Side-chain swaps in a nanobody against Aspergillus phosphoribosylglycinamide formyltransferase 1

The starting design was a 124-residue nanobody with no well-defined position on its target, phosphoribosylglycinamide formyltransferase 1 from Aspergillus (possibly a single domain of it). All structures and binding outcomes here were computed rather than measured.

Target: MDAPIRLTVLISGNGSNLQTVIDQTAAGELSVNIVRVLSNRKDAFGLERARRADIPIHYHNLVRYKKQHPATPEGIQAAREEYDAELARLVLADSPEMVACLGFMHVLSPRFLEPLERAKVKIINLHPALPGAFNGAVCSLSSPCCILPDYVY

Starting design: QVQLQESGGGLVQAGDSLRLSCAASGRTRRTLMLGWFRQAPGKEREFVAGIIRLLSEIHYADFVKGRFTISRDNVKNTVYLQMNSLKPEDTAVYYCAASDDFGRLDEPEEYGYWGQGTQVTVSS

Structure prediction before any mutation:
């Protein structure tokens, strides 16, 4: 009948929001298929939540990219761009309809956003809202809600 | 592909409670945002309450001030708005809305599916 929404989830930590989606899907309350959970942190407990639910996981390690570039602002930026480009490739390989950033603390660049926009994959980031605004923003090149001013890694 | 039907409106006195219902049919499992809006005569449609389904997050307009509660019954495919401590300024047509997409909960343009509305009238 209705095909489940193919969802990729990005996390950095505990994954309590990820667990909520897992539970709602198992209960038949939400028609979602979480095709992979990716983390920018090896020790994110959310990876264990995904593993327990038999969801494929991946840790995307930034340290490797940083070592390939000078420790200058330009080198750090290049490392992040390479990291983001490969993250986009990893995500798109699963053919998701959507990507949800659920406690994902890495600031995503156009090297991630552009390929997903071309593939018409929506990116949702739940960012703390200003007073009178909502969480739950769609991230795009024209609405870069995935950029957190104080997070650089 | 999603049809929404509100019910439960009526005429009540200030301080009374009402529960509005929004029955959904069609491809409801792919709806990602659910909302209640209201429109008083001569005013723009305004956000009342909404749910972001992936996170079970619930948001209320500031004027609600704890008086209203939004909830769902997934078995019945029904969204509720429990309205307590009603005031005359709550008088409006109340609309249920849904979206297959994420966006700003308080923006009517983000919602592709709307009910016909149910009148709530609160007398002094």

Each mutant was made from, and compared with, the best design so far, called the template. Swapped residues are always the binder's, and numbering is sequential along each chain.

1. Thr28 in CDR1 was swapped to Lys and Arg53 in CDR2 to His, neither having an assignable contact. After these swaps, the binder showed a predicted loss in affinity. Its placement stayed uncertain, leaving the cause unknown.

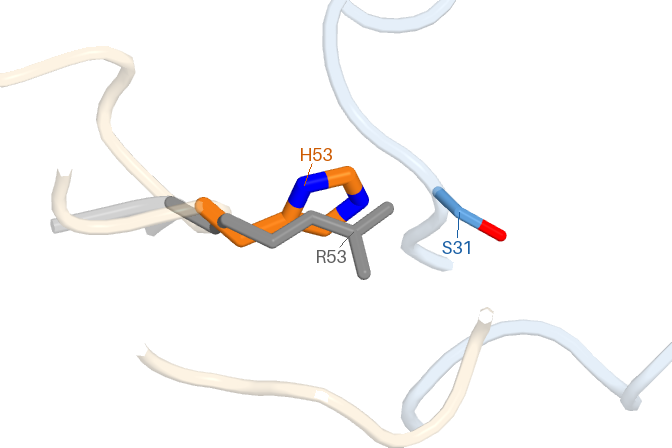
Arg53 to His near target Ser31, with the old binder laid onto the new pose (old side chain gray, new one orange, target residues blue). Throughout, dashed lines are the polar contacts of just the one model drawn; the text follows the consensus of the predictions, so the two can differ.

2. Glu57 in CDR2, with no known partner, became Asp. The substitution was predicted to be neutral for affinity and was not kept. It shortened the side chain while preserving its charge, and the binder remained unplaced.

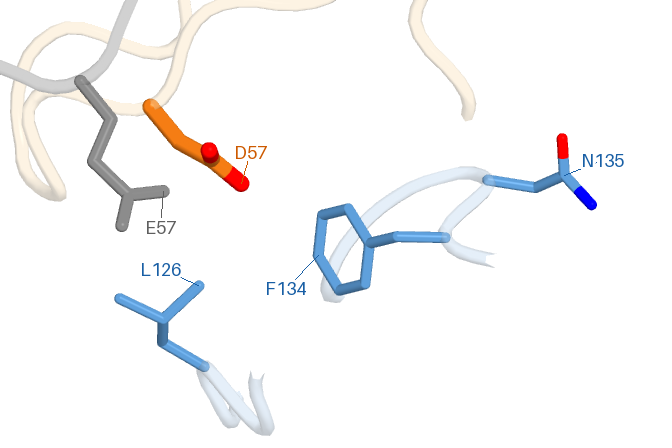
Glu57 to Asp, with target Leu126, Phe134 and Asn135.

3. Phe102 in CDR3, also without defined contacts, became Tyr. The binder bearing Tyr102 was predicted to underperform the template. An added hydroxyl can be costly to bury, but no reliable pose emerged to support that explanation.

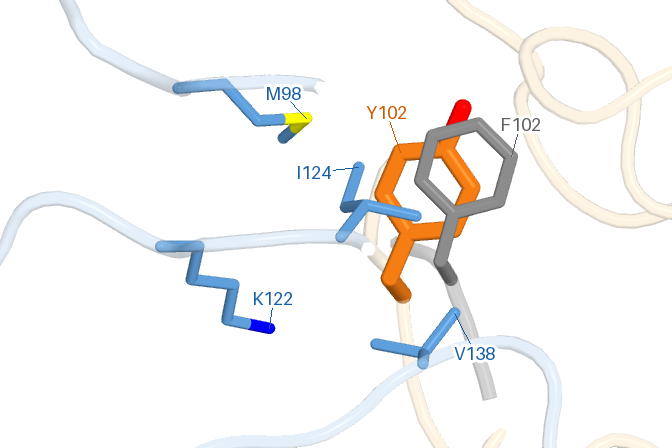
Phe102 to Tyr, with target Met98, Lys122, Ile124 and Val138.

4. In CDR2, Leu55 became Pro and His59 became Leu, neither starting with established contacts. Relative to the template, the pair did not appreciably alter the predicted association. Pro55 lay against the target's Leu126 and Phe134, while Leu59 found no consistent partner. Neither swap was kept.

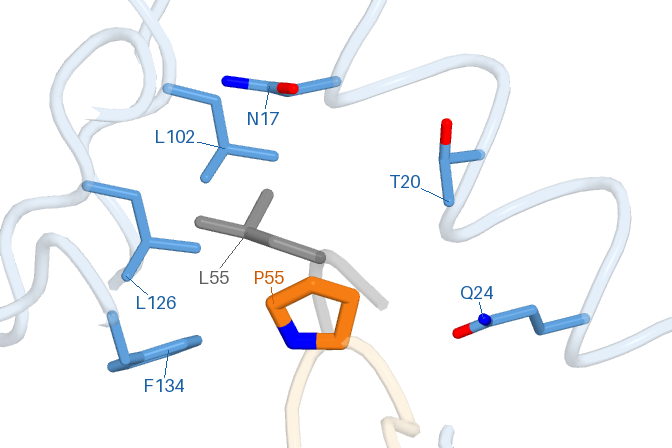
Leu55 to Pro, with target Asn17, Thr20, Gln24, Leu102, Leu126 and Phe134.

5. In the still unplaced CDR3, Gly103 became Leu and Arg104 became Ala. The predicted outcome for engagement of the target was a loss. The pair removed a flexible glycine and a positive charge, but no dependable pose showed which mattered.

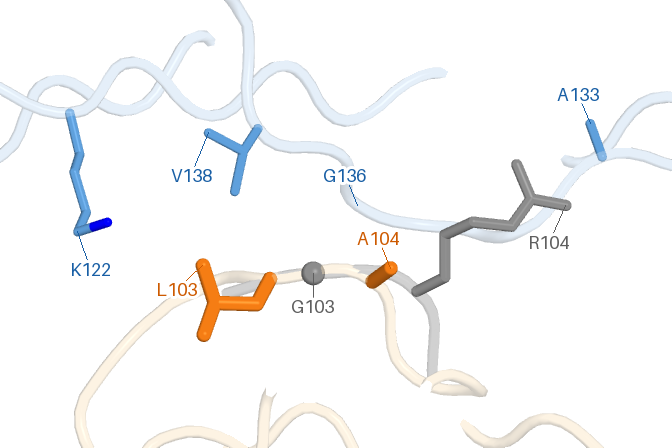
Gly103 to Leu and Arg104 to Ala, with target Lys122, Ala133, Gly136 and Val138.

6. Leu32 in CDR1 became Ile and Leu55 became Gly, again with no prior contacts to go on. After both swaps, computed affinity fell. The pose remained unresolved, and losing the hydrophobic side chain at 55 was only one possible cause.

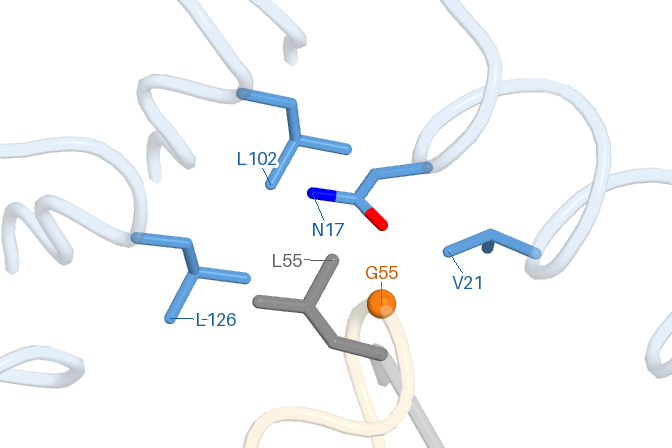
Leu55 to Gly, with target Asn17, Val21, Leu102 and Leu126.

7. Arg29 in CDR1 became Ser and Glu57 became Met, neither having a defined partner. The substitutions enhanced predicted affinity, and this mutant became the template. The binder now settled on the target, with Ser29 grazing its Asp2 and Ser31 and Met57 resting against its Asn135. Shedding a long charged side chain at either position may have helped.

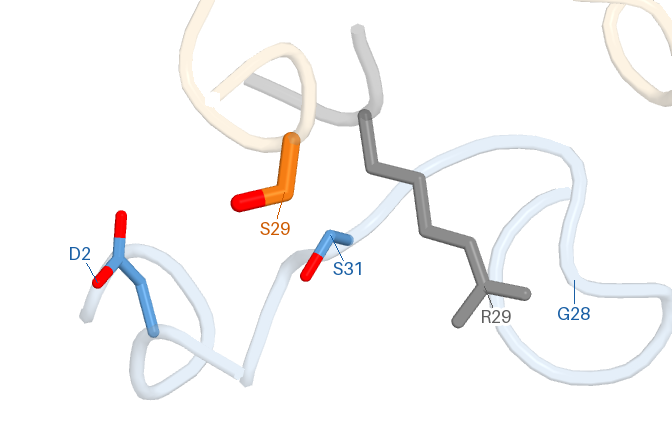
Arg29 to Ser, with target Asp2, Gly28 and Ser31.

8. Ile52 in CDR2 became Asp and Leu105 in CDR3 became Phe. Ile52 had brushed the target's Phe134, and Leu105 had packed against it. The binder bearing both swaps underperformed the template in the prediction. It lost its defined pose, perhaps because a carboxylate suited that aromatic neighbor poorly, or because Phe105 crowded it.

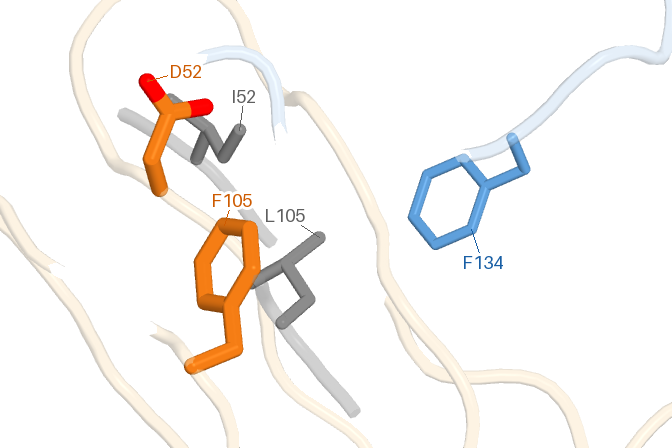
Ile52 to Asp and Leu105 to Phe, with target Phe134.

9. Arg30 in CDR1 became Tyr and Asp101 in CDR3 became Gly. Arg30 had lain against the target's Ile5 and formed a salt bridge with its Glu97, while Asp101 had packed and paired with its Lys122. Relative to the template, the swaps greatly weakened the predicted association. No reliable pose survived, plausibly because two charge pairs went at once, though their separate worth was not tested.

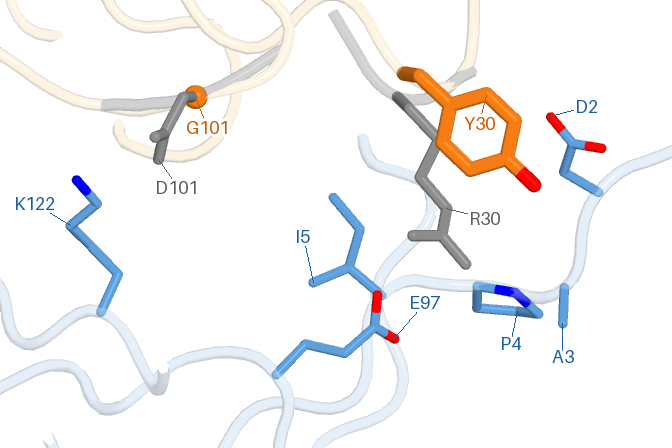
Arg30 to Tyr and Asp101 to Gly, laid onto the earlier design's pose, with target Ile5, Glu97 and Lys122.

10. Ile52, in light contact with the target's Phe134, became Gly. The predicted outcome was a large loss. The binder's position became uncertain again. So faint a contact hardly explained this, and the side chain may also have supported the shape of CDR2.

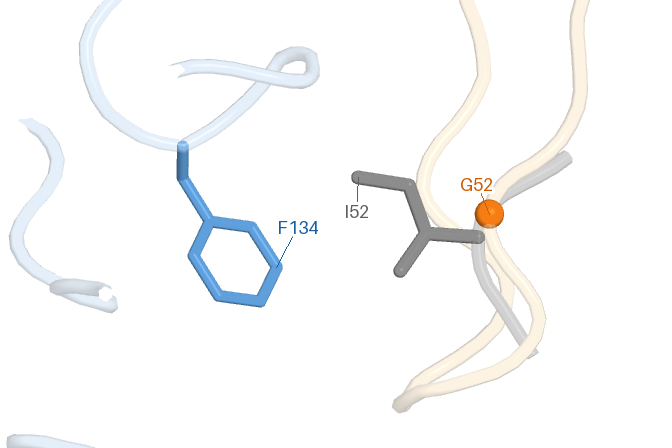
Ile52 to Gly, with target Phe134.

11. Arg53 became Leu. Its backbone had hydrogen-bonded to the target's Gln24, and its side chain to the backbone of the target's Glu29. After the swap, the binder showed a predicted gain in affinity and became the template. Leu53 kept the Gln24 bond, and the binder's framework Arg72 took over the Glu29 backbone, although Leu55 slipped off the target's Leu126. Removing one arginine may have made room for the other.

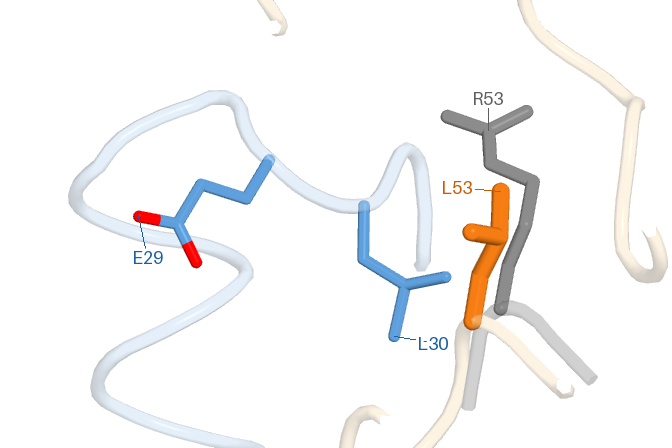
Arg53 to Leu, with target Glu29 and Leu30.

12. Ser29, which skimmed the target's Asp2 and Ser31, became Leu. The substitution sharply reduced predicted affinity. The pose was no longer defined, suggesting that a branched hydrophobic group fitted badly beside these polar residues.

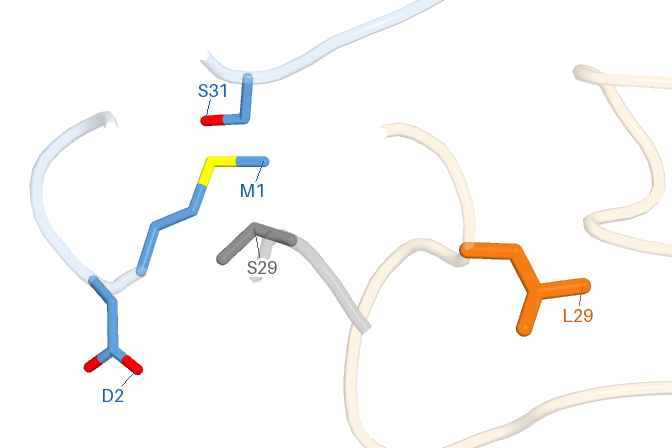
Ser29 to Leu, laid onto the earlier design's pose, with target Met1, Asp2 and Ser31.

13. In CDR3, Ser99 became Ala and Arg104 became Tyr. Ser99 had no lasting contact, whereas Arg104 lay against the target's Phe134. The binder bearing this pair was predicted to underperform the template. Neither new residue engaged the target steadily, though the binder's Leu55 regained the target's Leu126. Lost packing on Phe134 was a plausible cause, but Ala99 could have contributed.

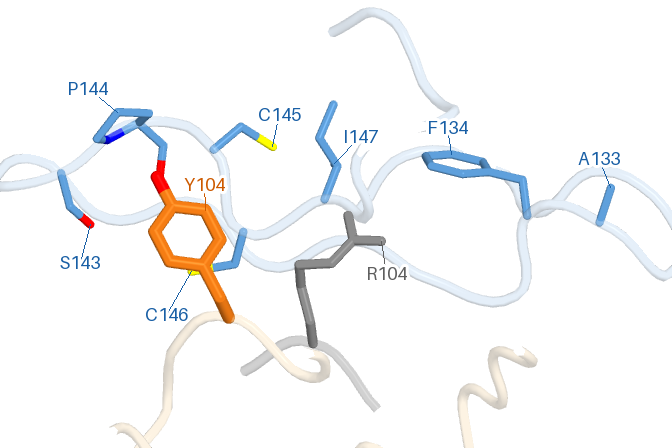
Arg104 to Tyr, with target Ala133, Phe134 and Ser143 through Ile147.

14. Leu54 in CDR2 became Ile and Glu110 in CDR3 became Lys. Leu54 had packed against the target's Val21 and Leu126, while Glu110 had no regular partner. Relative to the template, the pair strengthened the predicted association, and both were carried forward. Ile54 kept Leu126 and traded Val21 for the target's Leu30, perhaps fitting this hydrophobic patch better. Lys110 made no steady contact, but an indirect effect of the charge reversal could not be excluded.

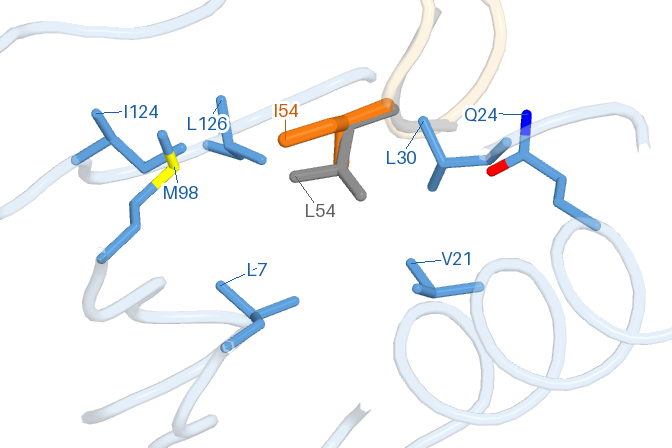
Leu54 to Ile, with target Val21, Leu30, Met98, Ile124 and Leu126.

15. Leu53, whose backbone bonded to the target's Gln24, became Lys. The predicted outcome was an improvement, making this mutant the template. Lys53 held the same bond and added none, so the contacts did not explain the gain.

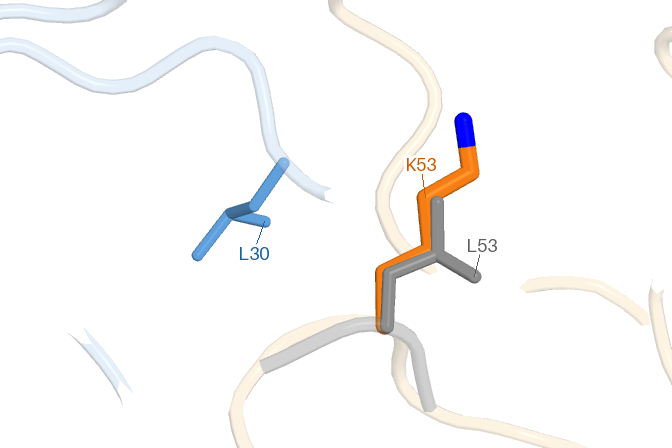
Leu53 to Lys, with target Leu30.

16. Ser29 became Asn and Ile52 became Trp. Ser29 had only grazed the target's Asp2, Ile5 and Ser31, and Ile52 by now had no steady contact. After the swaps, computed affinity rose, and both were kept. Asn29 nestled against Asp2 and Ser31, hydrogen-bonding to the backbone of the former and to the latter, while Trp52 covered the target's Phe134 and Gly136. A polar amide and a broad ring each seemed suited to their surroundings, but neither was tested alone.

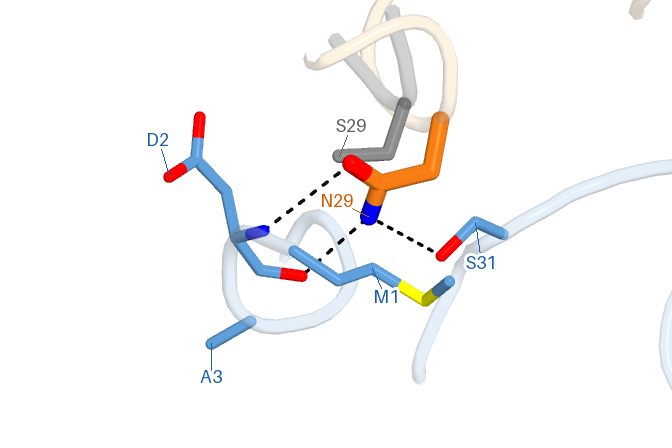
Ser29 to Asn, with target Met1, Asp2, Ala3 and Ser31.

17. Leu32, which packed against the target's Ile5 and Met98, became Arg. The substitution greatly reduced predicted affinity. Arg32 retained only Ile5. The binder's Asn29 lost the target's Ser31 and its Ile54 lost the target's Leu126, although Trp52 reached the target's Ile124, Ala137 and Val138. A charge in this hydrophobic spot probably pushed the interface out of register.

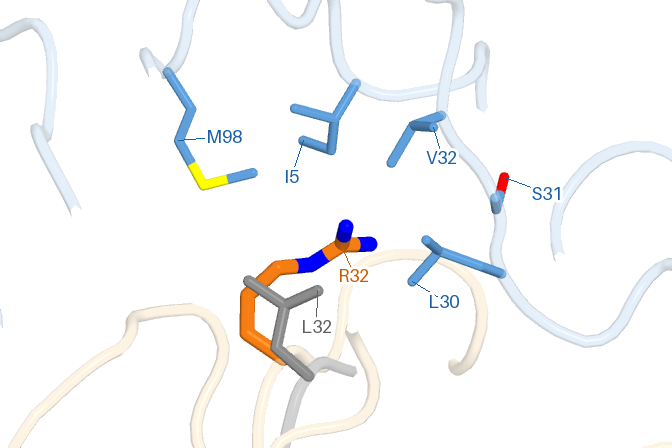
Leu32 to Arg, with target Ile5, Leu30, Ser31, Val32 and Met98.

18. Leu55 became Pro. It had packed against the target's Asn17, Thr20, Val21 and Leu126, with a backbone hydrogen bond to its Gln24. The binder bearing Pro55 was predicted to underperform the template by far. Pro55 touched only the target's Leu102 and Leu126. The binder's Lys53 and Ser56 also lost their bonds to Gln24, and Ile54 left Leu126, though Phe102 gained the target's Met98. Proline lacks a backbone NH and constrains a loop, which likely undid this network. In mutant 4, the template had no settled interface to lose.

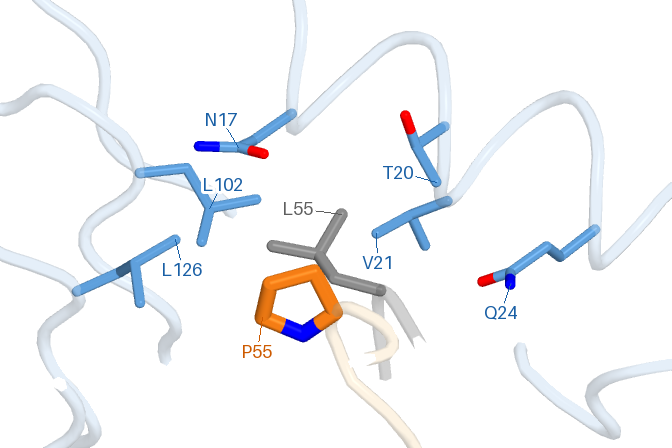
Leu55 to Pro, with target Asn17, Thr20, Val21, Gln24, Leu102 and Leu126.

The best design was mutant 16, carrying Asn29, Trp52, Lys53, Ile54, Met57 and Lys110. It had a well-defined modelled interface and was predicted to bind far better than the start.

Final design: QVQLQESGGGLVQAGDSLRLSCAASGRTNRTLMLGWFRQAPGKEREFVAGIWKILSMIHYADFVKGRFTISRDNVKNTVYLQMNSLKPEDTAVYYCAASDDFGRLDEPEKYGYWGQGTQVTVSS

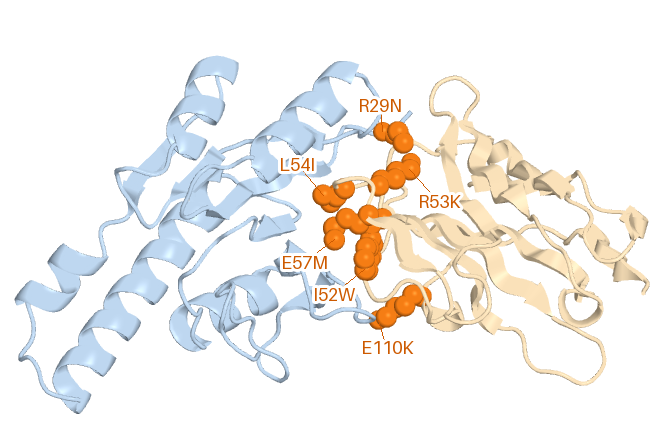
The final complex, with the target pale blue, the binder pale orange and side chains that differ from the start as orange spheres.

The predictions favored a hydrophobic center. The binder's Ile54, Leu55, Met57 and Phe102 gathered around the target's Leu126, Leu32 covered its Ile5 and Met98, and Trp52 and Arg104 met its Phe134. The binder's CDR2 also held the target's Gln24 through Ser56 and the backbones of residues 53 and 55, with lysine the preferred side chain at 53.

Around this center, the predictions favored matched polar groups. The binder's Arg27, Arg30 and Asp101 paired with the target's Asp2, Glu97 and Lys122, respectively. Its Asn29 bonded to the target's Asp2 and Ser31, and its framework Arg72 and Asn74 to the backbone of the target's Glu29 and Gly28. They disfavored leucine at binder position 29, arginine at 32, glycine at 52, tyrosine at 102, proline at 55 once the loop was seated, and removing the charges at 30 and 101 together.